Our target was a nucleotidyltransferase from a Gemmatimonadota bacterium, or possibly one domain of it: MKAYQEPVDVRTKDGWPTTIHWRKLDYVVTKVLDYWILQSKWWIREEKRVYFEVQCRDGALMTIFKRDGEWVLAKVMD

Our starting binder was this nanobody: QVQLVETGGGLVQTGGSLRLSCKASGRPRGLIYTGWFRQAPGKERDFVAKISMLNGKATYADSVKGRFTISRDNASNMVYLLMNNLKPEDTAVYYCAATSNPVFDEEDENDMDYWGQGTQVTVSS

Backbone model:
């Protein structure tokens, strides 16, 4: 289990992650396991993060989030 | 490990309205779309509507656009189908279905992971 704070490229369909491109490899999402929204600090135009915990084709479990249009890898479990 | 249960079916006259409900239980946290399909006597099961559990975006079959409204309540794990201006051709068993697969074809019933047991809707002349 490893924690990260790295930018990643994510392809989506209707807002759902379908492919995560990380370190020159494509991870094809096959199942969403969980998703949630975190909001912080209402008084300064709250930062909204949408988190996704996903299972990928080769069994990798990844947690990513979207912040202001950018995707960040938070966790990988392989 | 998700169970879907439909309620709200019944008998209604042409022009009438019904609201179907679908409750998800078990471990519904990963459901990304929930929708409705229907099967009329002697026919294949057909797509009716779906809703994104993330943002509430709805998609409808052409035959029901403008008459049916799908909505969701994530806090209670409920999805609703409000059916207005019902016609005899809407008579069918209505099934709630859901998926966690982000690349599914929304009109292909084979891509849905979970199905309810169905509720009968009968629209009389």
């Amino acid at each position: 289990m490893k924690a990260y704070q790295e930018p990643v490229d994510v392809r989506t369909k209707d807002g759902w992650p379908t492919t995560i491109h990380w370190r020159k490899l494509d991870y094809v999402v096959t199942k969403v396991l969980d998703y949630w929204i975190l909001q912080s600090k209402w008084w300064i135009r709250e930062e909204k993060r949408v988190y996704f915990e996903v299972q990928c084709r080769d069994g990798a479990l990844m947690t990513i989030f979207k912040r202001d249009g950018e995707w960040v890898l938070a966790k990988v479990m392989d | 490990q998700v169970q879907l249960v439909e309620t709200g079916g019944g008998l209604v006259q042409t022009g009438g309205s019904l609201r179907l409900s679908c409750k998800a239980s078990g471990r519904p946290r990963g459901l990304i779309y929930t929708g409705w399909f229907r099967q009329a006597p002697g026919k294949e099961r057909d797509f009716v509507a779906k809703i994104s559990m993330l943002n509430g975006k709805a998609t409808y079959a052409d035959s029901v656009k403008g008459r049916f409204t799908i909505s969701r309540d994530n806090a209670s794990n409920m999805v609703y189908l409000l059916m207005n201006n019902l016609k005899p051709e809407d008579t069918a068993v209505y099934y709630c279905a859901a998926t966690s697969n982000p690349v599914f074809d929304e009109e292909d019933e084979n891509d849905m992971d979970y199905w309810g047991q169905g509720t009968q809707v009968t629209v009389s002349s």

The site took in the target's K13 to T18, V29 to Y35, and V50, mostly on strands. It offered aromatic surfaces at W16 and Y35 and acidic groups at D14 and D34. Numbering runs sequentially along each chain, without an antibody scheme. None of these binders was made or assayed, so every structure and binding effect here is a prediction.

## Variant 1: I32Y

We began in the binder's CDR1, where I32 rested against the target's W16 and V32. We scored I32Y, and the verdict was a large predicted loss. No reliable pose emerged, perhaps because tyrosine was too bulky for the space. The starting design remained the running best.

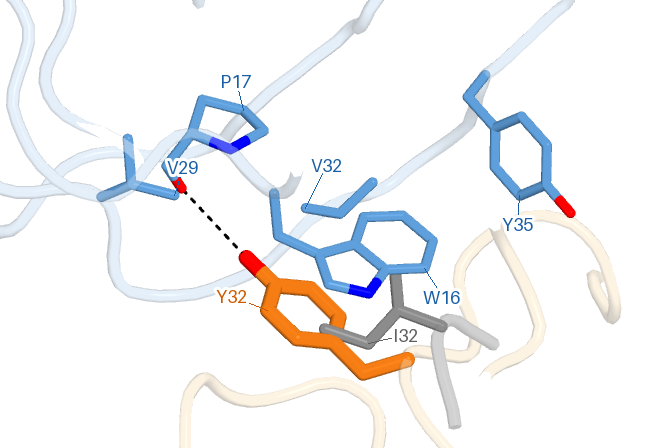
I32Y near the target's W16, V32 and Y35, with the old side chain gray, the new one orange and target residues blue. Throughout, dashed lines are the polar contacts of just the one model drawn; the discussion ignores those that don't recur across predictions.

## Variant 2: L31I

Next door, the binder's L31 hydrogen-bonded through its backbone to the target's Y35. Applied to the running best, L31I was predicted to favor binding, and it was kept. Isoleucine made the same bond, so the contacts did not explain the gain.

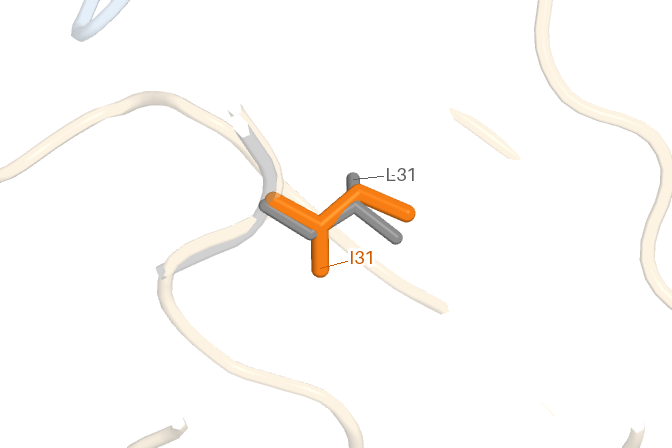
L31I, with no target residue close enough to draw.

## Variant 3: M53G/N55D

In CDR2, M53 only grazed the target's W16 and Y35, and N55 its D14. Following M53G/N55D, the binder was predicted to bind more strongly, and both replacements were carried forward.

G53 still grazed the same rings, while D55 had no lasting contact. The binder's L54 gained the target's G15, and its K57 lost a salt bridge to the target's D14. Glycine may have let the loop settle, but neither replacement could be credited alone.

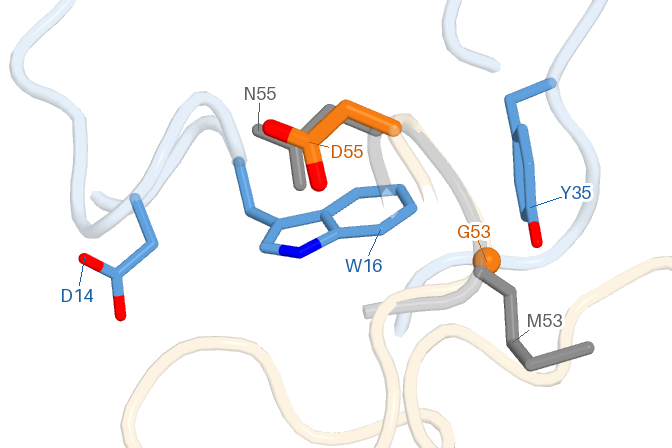
M53G/N55D with the target's D14, W16 and Y35.

## Variant 4: N101Y

In CDR3, N101 just brushed the target's T30. The computed verdict on N101Y was neutral, and it was not kept. Tyrosine lay against T30, but the binder's I32 lost its packing against the target's Y35, so the two effects may have cancelled.

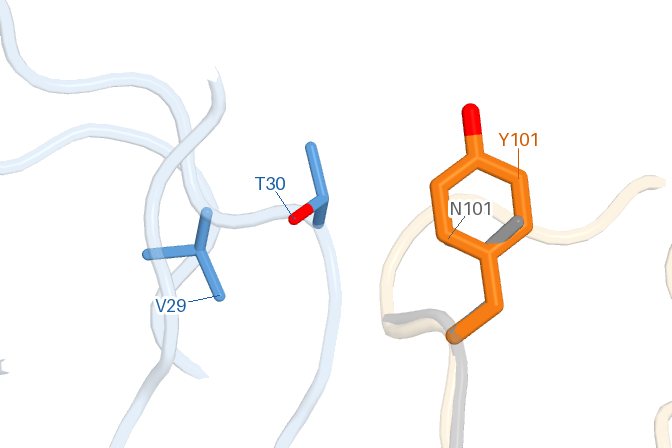
N101Y with the target's V29 and T30.

## Variant 5: G53S

The binder's G53 sat at the fringe of the target's W16 and Y35. Applied to the running best, G53S disfavored binding in the model and was dropped.

Serine reached W16, but CDR1 paid a price: G30 lost its backbone bond to the target's L33, and both I31 and I32 lost their hold on the target's Y35. Even a small side chain here seemed to unsettle the neighboring loop.

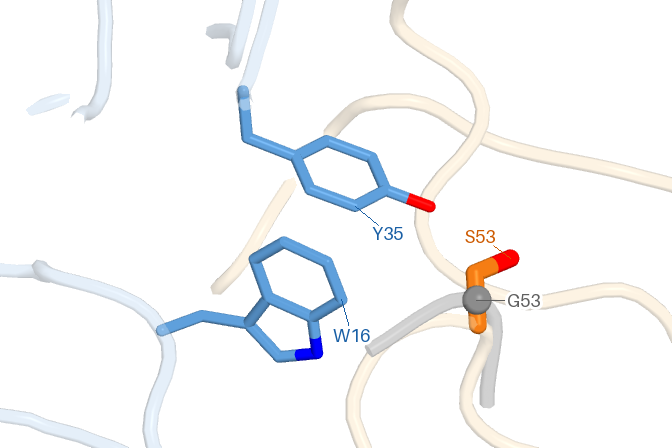
G53S with the target's W16 and Y35.

## Variant 6: G30F/L54Y

The binder's G30 paired backbone to backbone with the target's L33, and its L54 leaned on the target's G15 and W16. Following G30F/L54Y, predicted binding was much weaker, and the pair was discarded.

F30 traded the backbone bond for packing against L33, while Y54 added the target's F52. The binder's S52 gained a hydrogen bond to the target's W16, but its I31 lost the one to Y35. Extra aromatic contact apparently could not offset the lost backbone bonds, though either replacement could have been responsible.

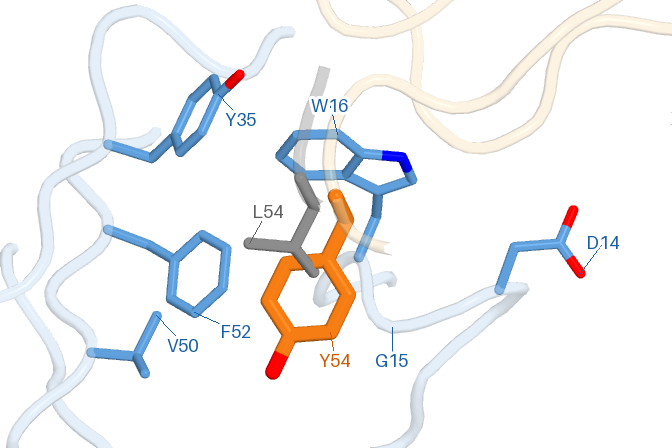
L54Y with target residues including G15, W16 and F52.

## Variant 7: G53I

We returned to the binder's G53, in faint contact with the target's W16 and Y35. We scored G53I as a predicted loss, so glycine stayed.

Isoleucine hardly touched those rings either. Despite some new contacts, the binder's G30, I31 and Y33 lost hydrogen bonds to the target's L33, Y35 and W16, respectively, and its K50 approached the like-charged K13 of the target. Again, a displaced CDR1 was a plausible cause.

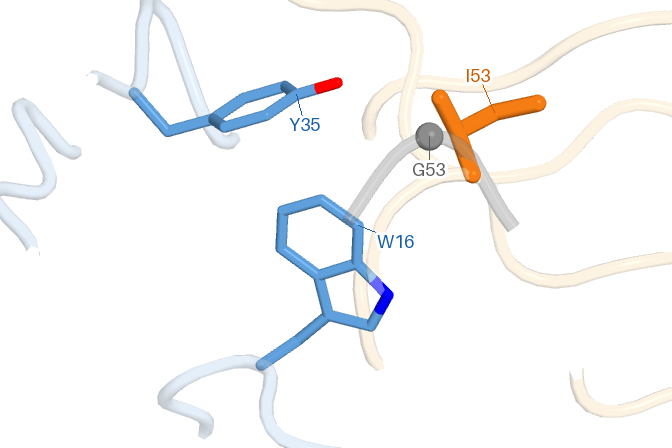
G53I with the target's W16 and Y35.

## Variant 8: G53V

Next, valine replaced that same glycine beside the target's W16 and Y35. Applied to the running best, G53V was predicted to disfavor binding strongly, and it was set aside.

Valine lay against Y35, but the binder's I31 and I32 lost that ring, and its Y33 lost the bond to W16. The K50 charge conflict also recurred. Valine fared worse than the larger isoleucine, so size alone was no explanation; glycine's backbone freedom may have mattered too.

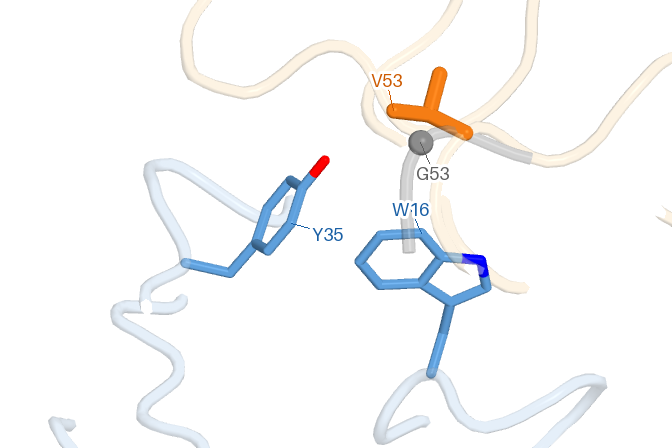
G53V with the target's W16 and Y35.

## Variant 9: S52R

One position earlier in CDR2, S52 made only glancing contact with the target's W16. Following S52R, the binder was predicted to bind more strongly, and this became the running best.

Arginine lay against the target's D14 and W16, formed a salt bridge with D14 and hydrogen-bonded to its backbone. The binder's K57 regained its bridge to D14, and its V103 added a backbone bond to the target's K13, although L54 let go of the target's G15. A long, positive side chain probably suited this acid beside an aromatic ring.

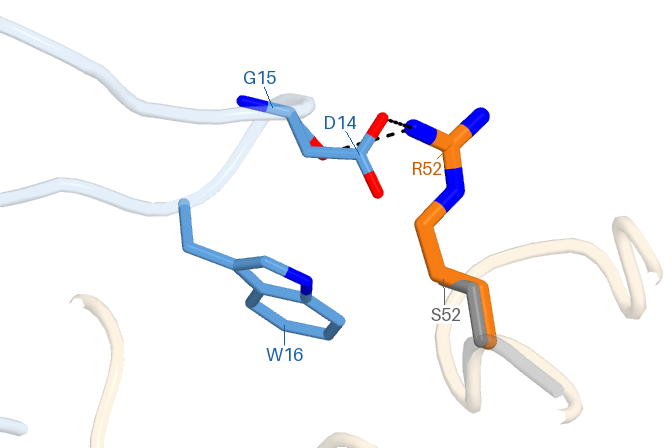
S52R with the target's D14, G15 and W16.

## Variant 10: G30I/S100R

The binder's G30 and S100 made backbone bonds to the target's L33 and V32, respectively, and S100 also touched the target's K31. The verdict on G30I/S100R was a large predicted loss, and neither was kept.

The model found no convincing pose. Bulk may have obstructed the backbone pairing, or arginine may have been repelled by K31; this variant could not separate the two replacements.

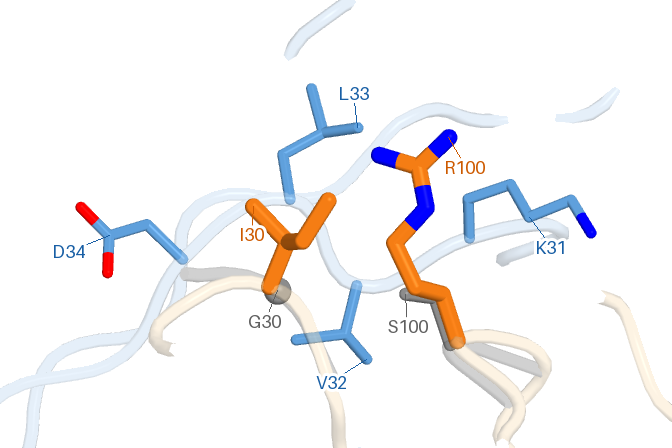
G30I/S100R with the target's K31, V32, L33 and D34.

## Variant 11: P102E

In CDR3, P102 nestled against the target's V29 and V32. Applied to the running best, P102E strongly disfavored predicted binding and was dropped. Again there was no dependable pose. Glutamate put a charge against a hydrophobic patch and removed proline's rigidity, and either could have been costly.

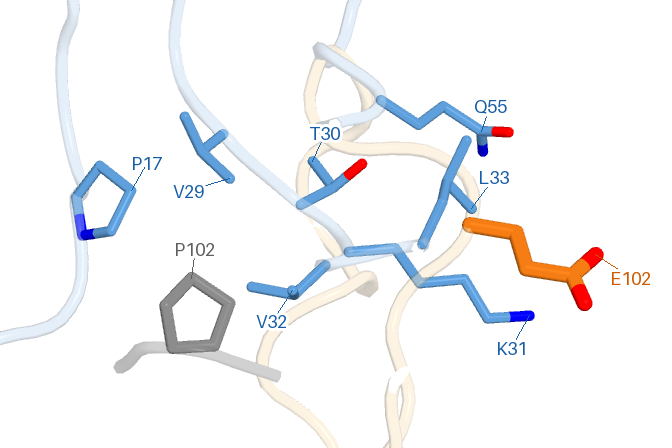
P102E laid onto the earlier design's pose, with target residues including V29 and V32.

## Variant 12: R29K/L54F

The binder's R29 formed a salt bridge with the target's D34, while its L54 now rested on the target's W16 and Y35. Following R29K/L54F, binding was predicted to be weaker, and the running best stood. Lysine preserved the bridge, and phenylalanine kept both rings and added the target's G15, so the contacts left this loss unexplained.

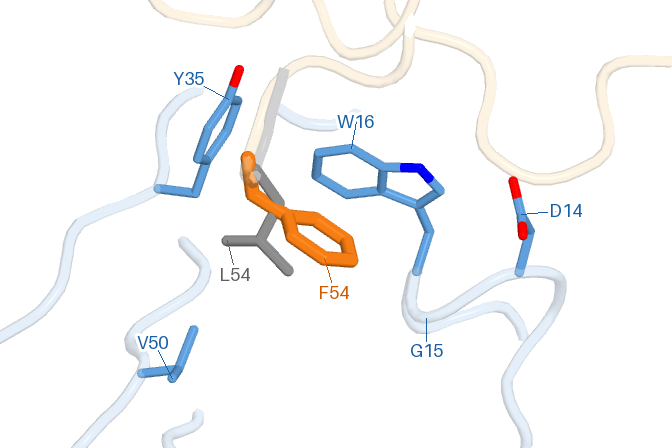
L54F with target residues including G15, W16 and Y35.

## Variant 13: R52L

The binder's R52 engaged the target's D14 by charge and hydrogen bonding, and lay against its W16. We scored R52L as a large predicted loss, and arginine stayed.

Leucine merely touched D14. The binder's G53 gained a backbone bond to the target's Y35, but Y33, K57 and V103 lost polar links to the target's W16, D14 and K13, respectively. With serine also inferior here, arginine's charge and reach looked important.

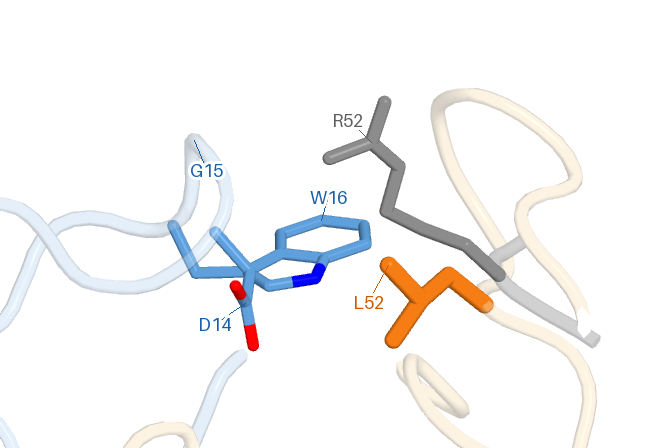
R52L with the target's D14, G15 and W16.

## Variant 14: I32L/G53R

The binder's I32 contacted the target's W16, V32 and Y35, with G53 skimming the two rings. Applied to the running best, I32L/G53R was expected to disfavor binding heavily, and it was discarded.

Leucine kept the same partners, and arginine packed against and hydrogen-bonded to Y35, but the binder's K57 lost its bridge to the target's D14. The result fitted a preference for glycine at 53, although I32L may have contributed.

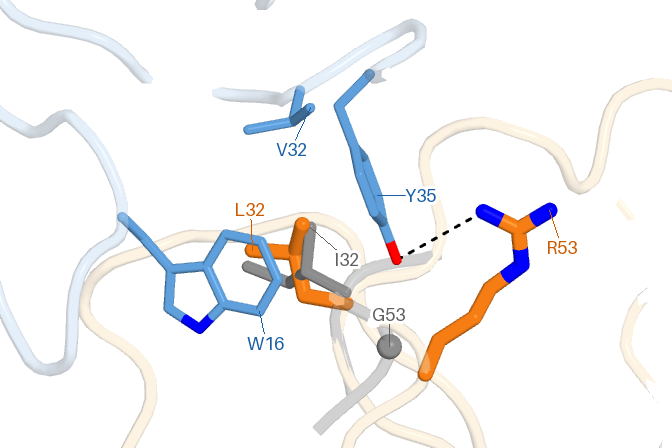
I32L/G53R with the target's W16, V32 and Y35.

## Variant 15: P102W

We came back to the binder's P102, seated on the target's V29 and V32. Following P102W, the binder was predicted to bind far more weakly, so proline remained.

Tryptophan gave up both valines for a backbone bond to the target's T30. The binder's G30, I32 and S100 also lost contacts with the target's L33, Y35 and K31, respectively. Taken with glutamate, this suggested a need for proline's compact, rigid, nonpolar ring.

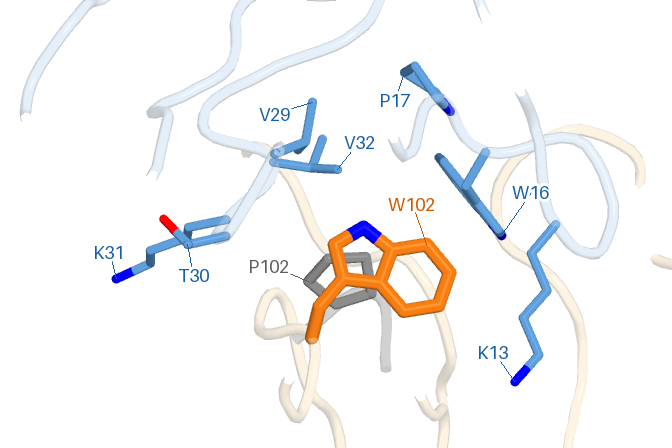
P102W, with the old binder laid onto the new pose, among target residues including V29, T30 and V32.

## Variant 16: R29Q

In CDR1, R29 lay against the target's D34 in a salt bridge. The computed verdict on R29Q was neutral, and it was not adopted. Glutamine only brushed the target's L33, D34 and Y35. The bridge therefore seemed dispensable, though new packing of the binder's P102 against the target's W16 may have compensated.

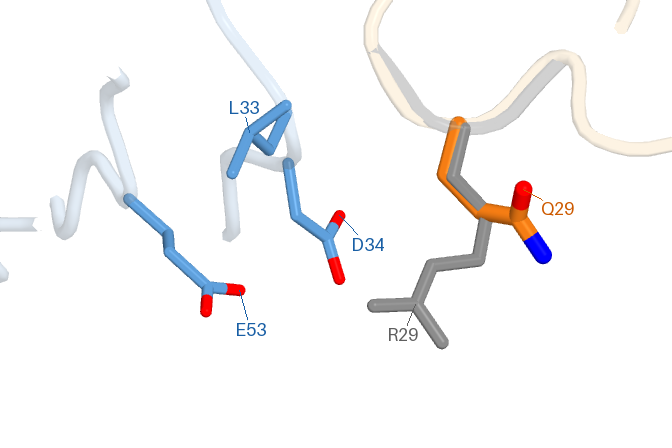
R29Q with the target's L33, D34 and E53.

## Variant 17: S100Y

The binder's S100 touched the target's K31 and bonded to the backbone of its V32 through both main chain and side chain. Applied to the running best, S100Y was predicted to disfavor binding sharply and was dropped.

Tyrosine kept the packing and the main-chain bond but lost the side-chain bond. Serine's short hydroxyl probably reached where a long side chain could not, consistent with the earlier variant carrying S100R.

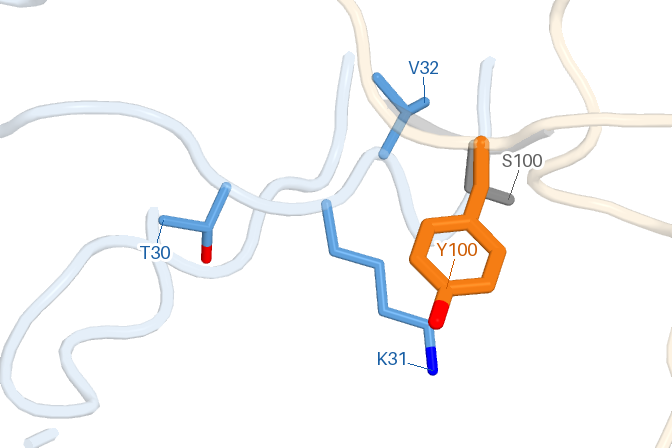
S100Y with the target's T30, K31 and V32.

## What the predictions favored

The best design overall carried L31I/S52R/M53G/N55D: QVQLVETGGGLVQTGGSLRLSCKASGRPRGIIYTGWFRQAPGKERDFVAKIRGLDGKATYADSVKGRFTISRDNASNMVYLLMNNLKPEDTAVYYCAATSNPVFDEEDENDMDYWGQGTQVTVSS

Its predicted binding was far better than that of the start, with moderate confidence in the modelled interface.

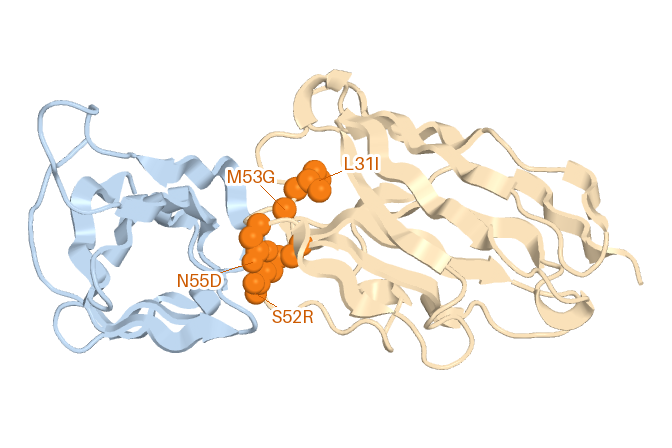
The final complex, with the target pale blue, the binder pale orange and the side chains changed from the start as orange spheres.

So what did this target want? Along its strand from V32 to Y35, the predictions favored hydrogen bonding from the binder's G30, I31 and small, polar S100. Around its W16, Y35 and two valines, V29 and V32, they favored the fitted nonpolar shapes of the binder's I32, L54 and P102. At its D14 they favored positive charge, above all arginine at binder position 52, supported by K57 and by hydrogen bonds from Y33. The backbone of the binder's V103 and F104 held the target's K13.

Binder positions 29 and 101 tolerated the single replacements tried alone. The predictions argued against replacing the binder's G53 or P102, removing the charge at 52, or adding bulk at 32 or 100 and possibly at 30 or 54. New side-chain contacts seldom appeared to make up for lost backbone hydrogen bonds.